Q: How does a binder cover a surface where greasy leucines and methionines lie among charged side chains, beside a strand offering backbone hydrogen bonds? That is the problem posed by the CheY-P phosphatase CheC from Bacillota.

The target is: MWAFHLSKSVNTLHKKRGEKVENNSYLLETLKEFGNISGGNAAASLALLMDTQVYLSVSKVDKMTQLDLKTNDLRVEEHMISILLPFDGDMEGMLLFLLNQTFAQTYLKKVMQRDVCAYQLQEQELKMLEETASIMASAFMEGIASYLKYAIRIQQPSITMDMKGSILNEVLTMAVQDQHQALRISRSFWVSSCETPNELIFLVKGNSVDKLCASLEVSR

The starting minibinder, of 67 residues, is: EEVRVYADLDKFEGNPEFQDVRKRIKERKKGFRDAISLDDLDEALAALREAVTEFVRAMIFRLARAS

Structure prediction before any mutation:
């Protein structure tokens, strides 16, 4: 199944009313559903480009603080390709793609129809990865933007290669900085030929979190 | 425990619109591989983005309001 239709879950949550404690639980489930739908759109665009199945985890929704940056160290030494796309407009934040080198090699080999060295990428290969991330980011944002009628501008991608811990520390610090907290919606994705997961991380800066949550409640 | 969701294009194998999109994406990937200048490369990438984005957007619209 290329993508799952999760609209039924949102409709189920719509029937809850008048319960104050459940408003927080309802919001978390709604954010998970939008993360799942938006991630599915991004995965569909990748599946079209690769002409193969793409697997996703369920969305994980977290509130990120400065303390969380210090305790998140499980994948510090793994080298990843990082593609960062800031966005602004009705919502501010960043989309971050963390690609493992084996996935990047598999993907580029398939698209370029030649062998590729993922730790020594040529200009054409870098441009393809950046464009792939832009396509996936646009698909991701289209799900949220069209439903909420948000106008969002996605900026040009930045691509780097570094240890995963260094990438995460830098990016999450940018997201949490002056707001002291940010919303993170993350998913792992992979293909059957490379089961080591990649990550798609959607970060909403704190000044946009309240607007997003209010918009999700009203659209019911 | 995580519930896994995947994209499986085989579900649309009999759809003529989907087959047309696959053909266009294949052709635009070839244009990208054949690019010899930076301008040609940028044009090929824009064409590839157009084909993928149009189809995913149409699918989002249809699937989001489907039962």
């Amino acid at each position: 199944m290329w993508a799952f239709h999760l609209s039924k879950s949102v409709n189920t949550l719509h029937k809850k009313r008048g319960e104050k404690v459940e408003n927080n639980s309802y919001l978390l489930e709604t954010l998970k559903e939008f993360g799942n739908i938006s991630g599915g759109n991004a995965a569909a665009s990748l599946a079209l480009l690769m002409d193969t199945q793409v697997y996703l985890s369920v969305s994980k929704v977290d509130k990120m603080t400065q303390l969380d940056l210090k305790t998140n160290d499980l994948r510090v030494e793994e080298h990843m390709i990082s593609i960062l796309l800031p966005f602004d407009g009705d919502m501010e934040g960043m989309l971050l793609f963390l690609l493992n080198q084996t996935f990047a090699q598999t993907y580029l080999k398939k698209v370029m129809q030649r062998d590729v060295c993922a730790y020594q990428l040529q200009e054409q290969e870098l441009k393809m990865l950046e464009e792939t991330a832009s396509i996936m980011a646009s698909a991701f944002m289209e799900g949220i933007a069209s439903y909420l009628k948000y106008a969002i501008r996605i900026q040009q991608p930045s691509i780097t290669m570094d240890m995963k811990g260094s990438i995460l520390n830098e990016v999450l610090t940018m997201a949490v900085q002056d707001q002291h907290q940010a919303l993170r919606i993350s998913r792992s994705f992979w293909v059957s030929s490379c089961e080591t997961p990649n990550e798609l991380i959607f970060l909403v800066k704190g000044n946009s979190v309240d607007k997003l949550c209010a918009s999700l409640e009203v659209s019911r | 425990e995580e519930v896994r969701v995947y994209a499986d294009l085989d579900k649309f194998e009999g759809n003529p619109e989907f087959q047309d999109v696959r053909k266009r994406i294949k052709e635009r990937k070839k244009g990208f591989r054949d690019a010899i200048s930076l301008d040609d490369l940028d044009e090929a990438l824009a064409a590839l983005r157009e084909a993928v984005t149009e189809f995913v957007r149409a699918m989002i619209f249809r699937l989001a309001r489907a039962s």

A: It has to bury the nonpolar groups while leaving the polar ones a partner or access to water. All structures and binding effects here are computed predictions, not measurements.

Q: What does L to F at position 45, in the binder's third helix, do?

A: It scores far below the parent, meaning the best design so far. Both side chains meet target K127, M128 and E131, but binder F32 loses some packing and binder R33 changes hydrogen-bond partner. The bulkier ring may unsettle its neighbours.

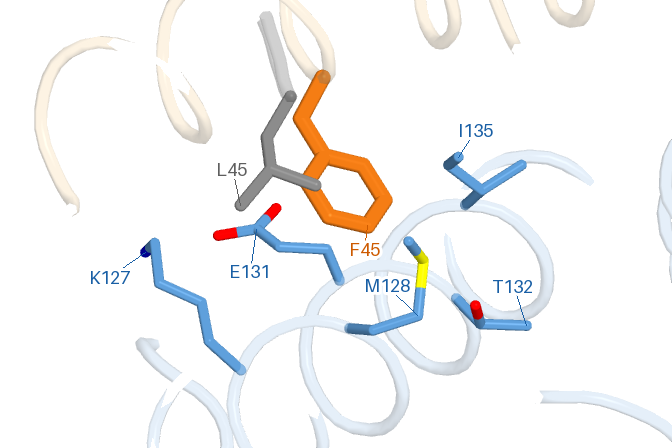
L to F at position 45, with the old side chain gray, the new one orange, and target residues including K127, M128 and E131 blue. Here and below, any dashes link polar atoms that lie close in one sampled model; a bond that most other predictions lack is treated as absent in the text.

Q: And D to T at loop position 8, with F to Y at 55 and M to F at 59 in helix 3?

A: That variant ranks worse. Threonine drops the aspartate's hydrogen bond to target Q53, a possible cause, though not isolated. Position 55 still rests on target L48, and 59 has no lasting contact either way.

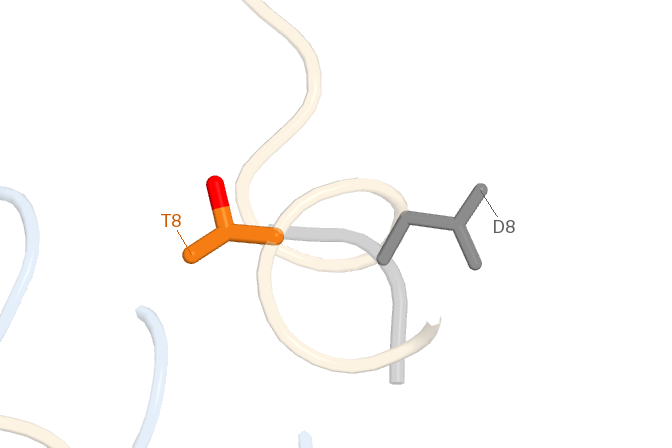
D to T at position 8, with the parent laid onto the new pose and no target residue near enough to draw.

Q: What about E to R at position 2, F to Y at 32 and L to H at 41?

A: Together they come out behind in the prediction. In helix 2, the tyrosine keeps target M112 and M128 but loses V111 and Q124. The histidine only grazes target Q124 and K127, where leucine packs, and the loop arginine finds no stable partner. Thinner packing may be the cost.

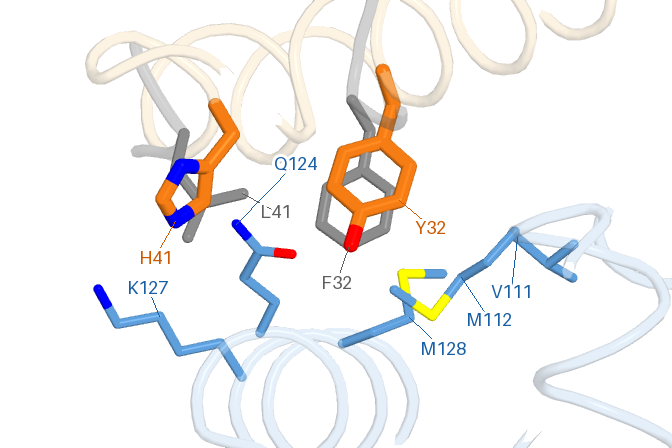
F to Y at position 32 and L to H at 41, near target M112, Q124, K127 and M128.

Q: L to F at loop position 9, with R to Y at 33 in helix 2?

A: The pair ranks far worse. In the parent, position 9 lies against target A47 and L48, while 33 hydrogen-bonds to the backbone of target V111. The variant cannot be placed reliably, so its contacts offer no explanation.

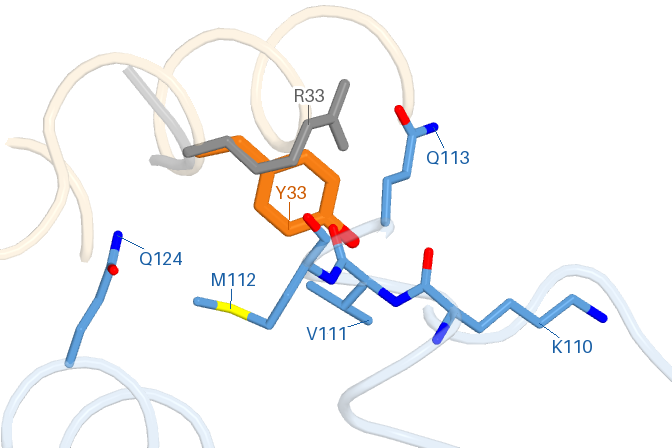
R to Y at position 33, laid onto the parent's pose near target V111, M112 and Q113.

Q: How does L to F at position 48, in the binder's helix 3, fare?

A: It scores below the parent. The ring keeps target L49 and trades M128 for I135. The binder shifts, and its F32 leaves target M112, suggesting that the ring fits only by displacing the helices.

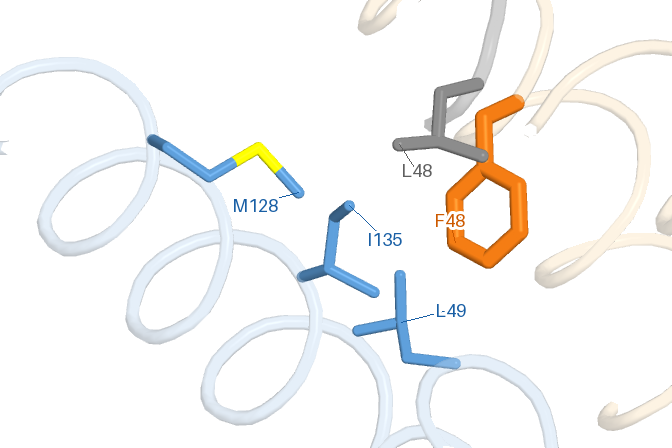
L to F at position 48, with target L49, M128 and I135.

Q: And I to L at position 25, in helix 2?

A: The substitution is predicted to be harmful. Either isomer touches target L48, but binder K29 changes partners and binder F32 loses its backbone hydrogen bond to target Q124. Branching may affect how this helix sits.

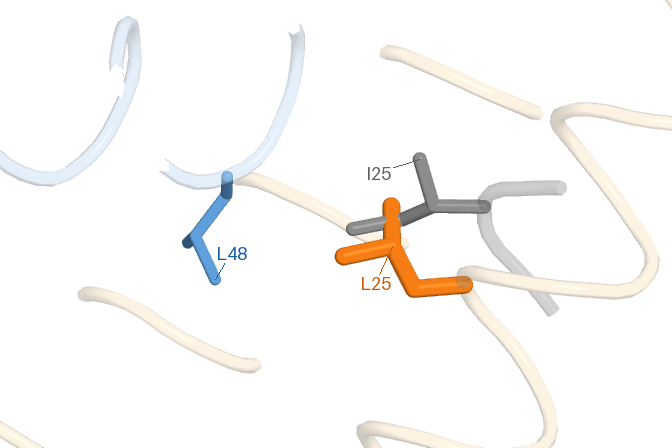
I to L at position 25, beside target L48.

Q: In the binder's strand, what about V to T at position 5, Y to K at 6 and A to Y at 7?

A: This comes out far behind in the prediction. The strand gains backbone hydrogen bonds to target V54 and L56, the lysine meets target Q53 and Y55, and the new tyrosine covers target G40, A43 and A44. Binder F32 loses target Q124, but the contacts hardly explain so large a drop.

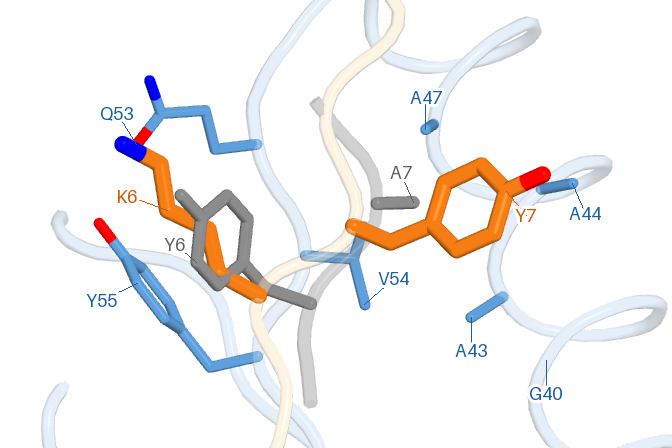
A to Y at position 7 and Y to K at 6, with target G40, A43, A44, Q53 and Y55.

Q: L to K at position 41 and L to M at 45, both in helix 3?

A: They rank worse. Both positions lose target K127. Leucine can lie along a lysine's hydrocarbon stem, whereas a second lysine may be repelled, though the two substitutions cannot be separated.

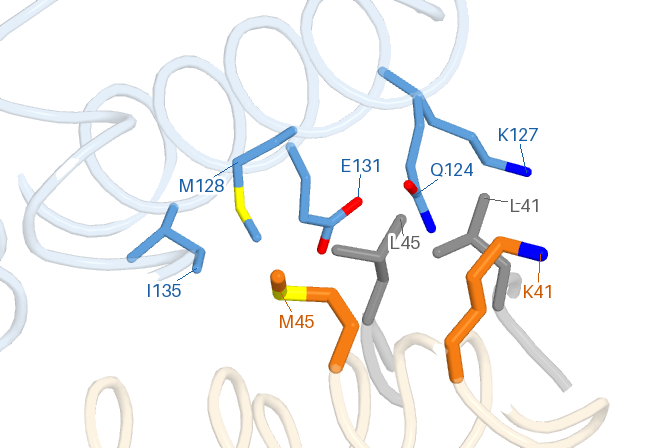
L to M at position 45 and L to K at 41, near target Q124, K127, M128 and E131.

Q: What of L to E at position 41, T to A at 53 and I to V at 60, along the same helix?

A: The set scores below the parent. Glutamate adds a salt bridge to target K127 and a hydrogen bond to Q124, but valine loses target E142 and the binder shifts. Position 53 stays out of contact. New polar bonds evidently need not improve the whole.

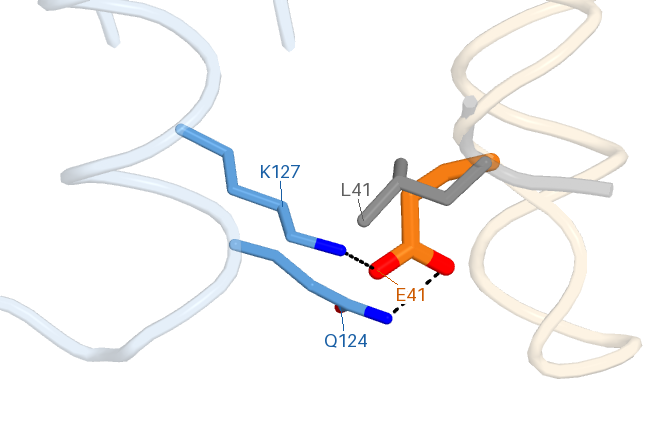
L to E at position 41, with target Q124 and K127.

Q: And F to I at position 32 alone?

A: It ranks better and becomes the parent. Isoleucine keeps target M112 and M128 and gives up V111 and Q124, while binder L38 gains target K127. A compact aliphatic group may sit between the methionines more easily than a ring.

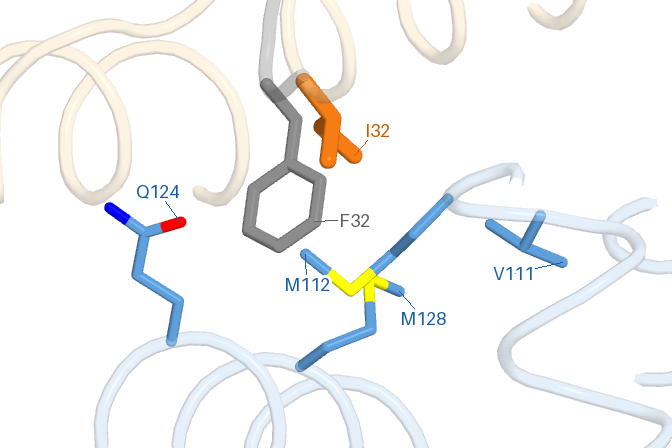
F to I at position 32, among target V111, M112, Q124 and M128.

Q: R to S at position 33, L to V at 45 and F to L at 61?

A: These are predicted to be very harmful. Serine keeps only target Q113, and valine no longer reaches target K127, so both shorter side chains cover less. Position 61 has no steady contact before or after.

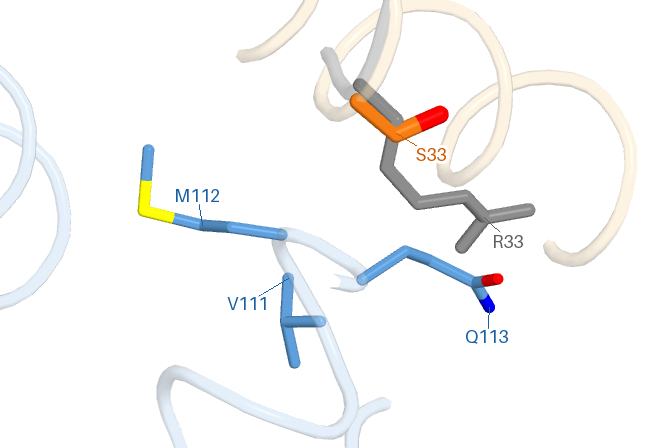
R to S at position 33, near target V111, M112 and Q113.

Q: What about R to Y at position 33, L to N at 41 and L to F at 45?

A: That variant scores far below the parent. Tyrosine retains target M112 and Q113 without the hydrogen bond to V111, and asparagine lets go of target Q124 and K127. The phenylalanine keeps the leucine's partners, but already fares badly alone.

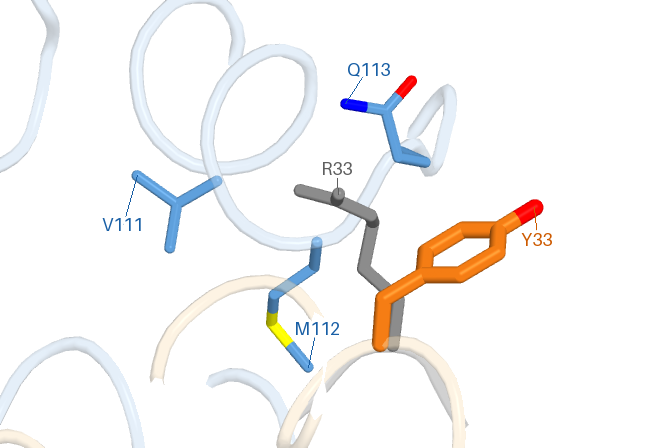
R to Y at position 33, beside target V111, M112 and Q113.

Q: And R to S at position 33 by itself?

A: It ranks far worse. Packing against target M112 and the bond to the V111 backbone both disappear, with no changes elsewhere. Arginine's long, flexible stem and polar tip seem to suit this spot.

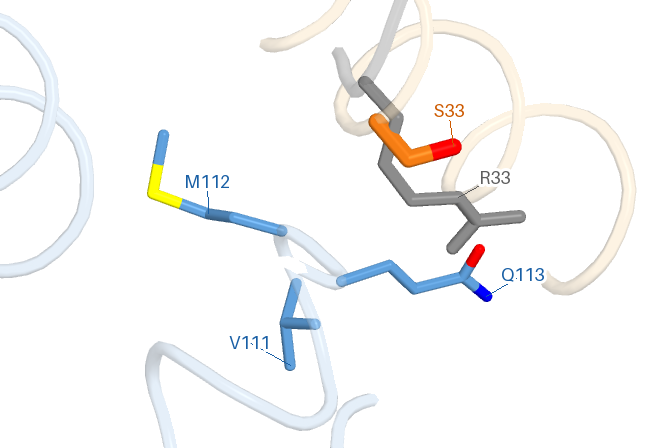
R to S at position 33, with target V111, M112 and Q113.

Q: What does R to I at position 4, in the strand, do?

A: It is predicted to be harmless, with no real gain, so the parent stays. Where arginine only brushes the target, isoleucine meets target V58 and its backbone pairs with L56, yet the ranking does not reflect this.

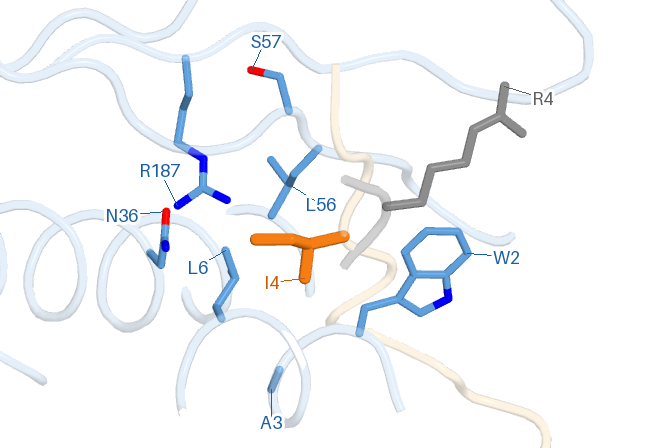
R to I at position 4, near target W2, L56, S57 and R187.

Q: G to Q at position 31, in helix 2?

A: It scores about level with the parent and is not kept. Glutamine generally suits helices better than glycine, but neither engages the target here.

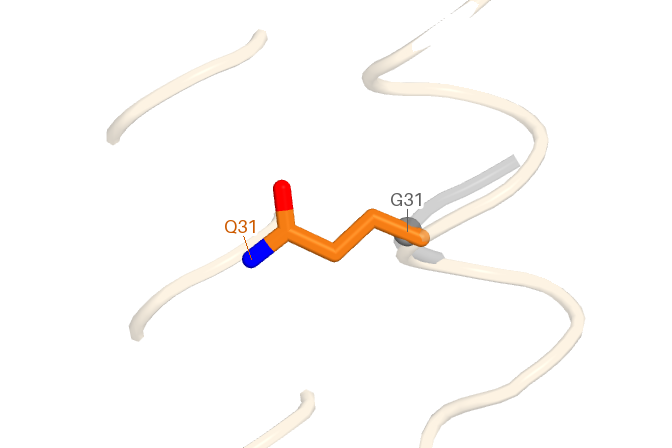
G to Q at position 31, with no target residue close enough to show.

Q: How about V to Q at position 5, Y to K at 6 and V to I at 56?

A: They come out ahead in the prediction, and all carry forward. Glutamine keeps the backbone pairing with target L56 and adds a hydrogen bond to R187. Lysine touches target Q53 as well as Y55, and in helix 3 isoleucine adds target A44 to S45 and A139. Binder R33 loses its bond to target V111, so that bond appears dispensable. No single substitution can take the credit.

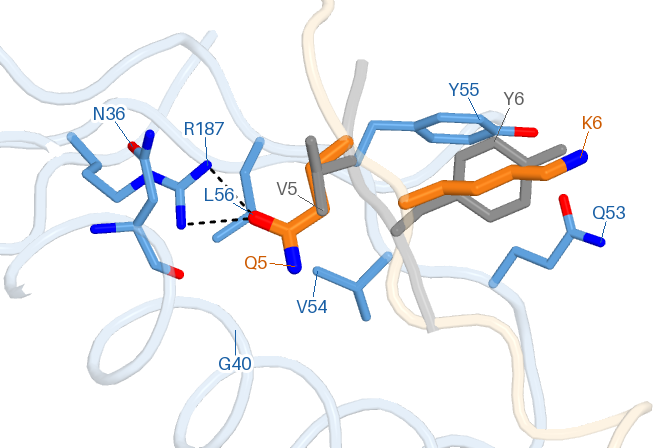
V to Q at position 5 and Y to K at 6, with target Q53, Y55, L56 and R187.

Q: And A to I at position 7, with R to F at 22 in helix 2?

A: The pair scores above the parent and is kept. Isoleucine retains alanine's contacts and adds target W2, G40 and L56, plausibly filling a nonpolar hollow with a side chain that favors strands. Phenylalanine stays on target L48 but gives up the salt bridge to D51. Either substitution, or both, could be responsible.

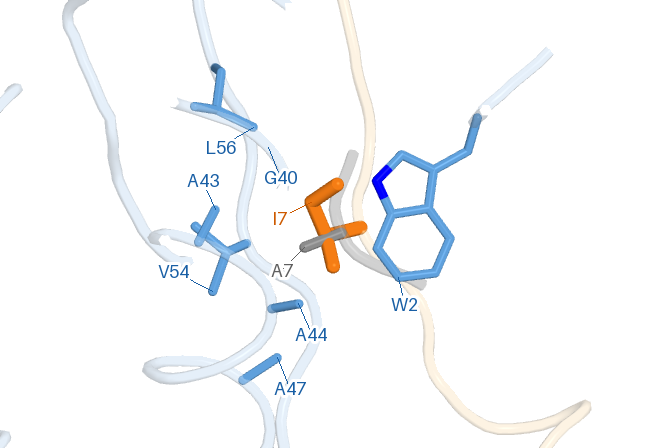
A to I at position 7, among target W2, G40, A43, A44 and L56.

Q: Which design is best overall?

A: The one carrying Q5, K6, I7, F22, I32 and I56. It ranks far better than the start, and its interface is predicted with confidence.

Its sequence is: EEVRQKIDLDKFEGNPEFQDVFKRIKERKKGIRDAISLDDLDEALAALREAVTEFIRAMIFRLARAS

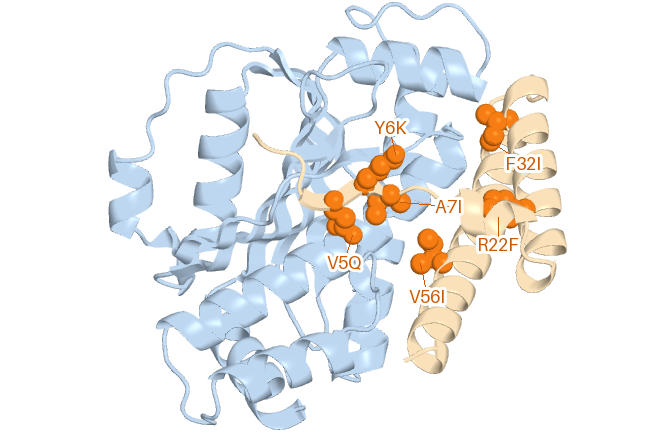
The final complex, with the target pale blue, the binder pale orange and side chains that differ from the start as orange spheres.

Q: So what does this target want from a binder?

A: The predictions favor a strand paired with target V54 and L56, with a hydrogen-bonding side chain at binder position 5 and a branched nonpolar one at 7, although both preferences come from combined substitutions. Nonpolar residues at 9, 22, 25 and 55 surround target L48, and isoleucine at 56 covers target A44 and S45. Binder D42, R49 and R57 meet opposite charges on target K127, E131 and E142.

Single substitutions favor isoleucine at binder positions 25 and 32, arginine at 33, and leucine at 45 and 48. The predictions argue against phenylalanine at 45 or 48, shortening 33 to serine and, less certainly, polar replacements for the leucine at 41.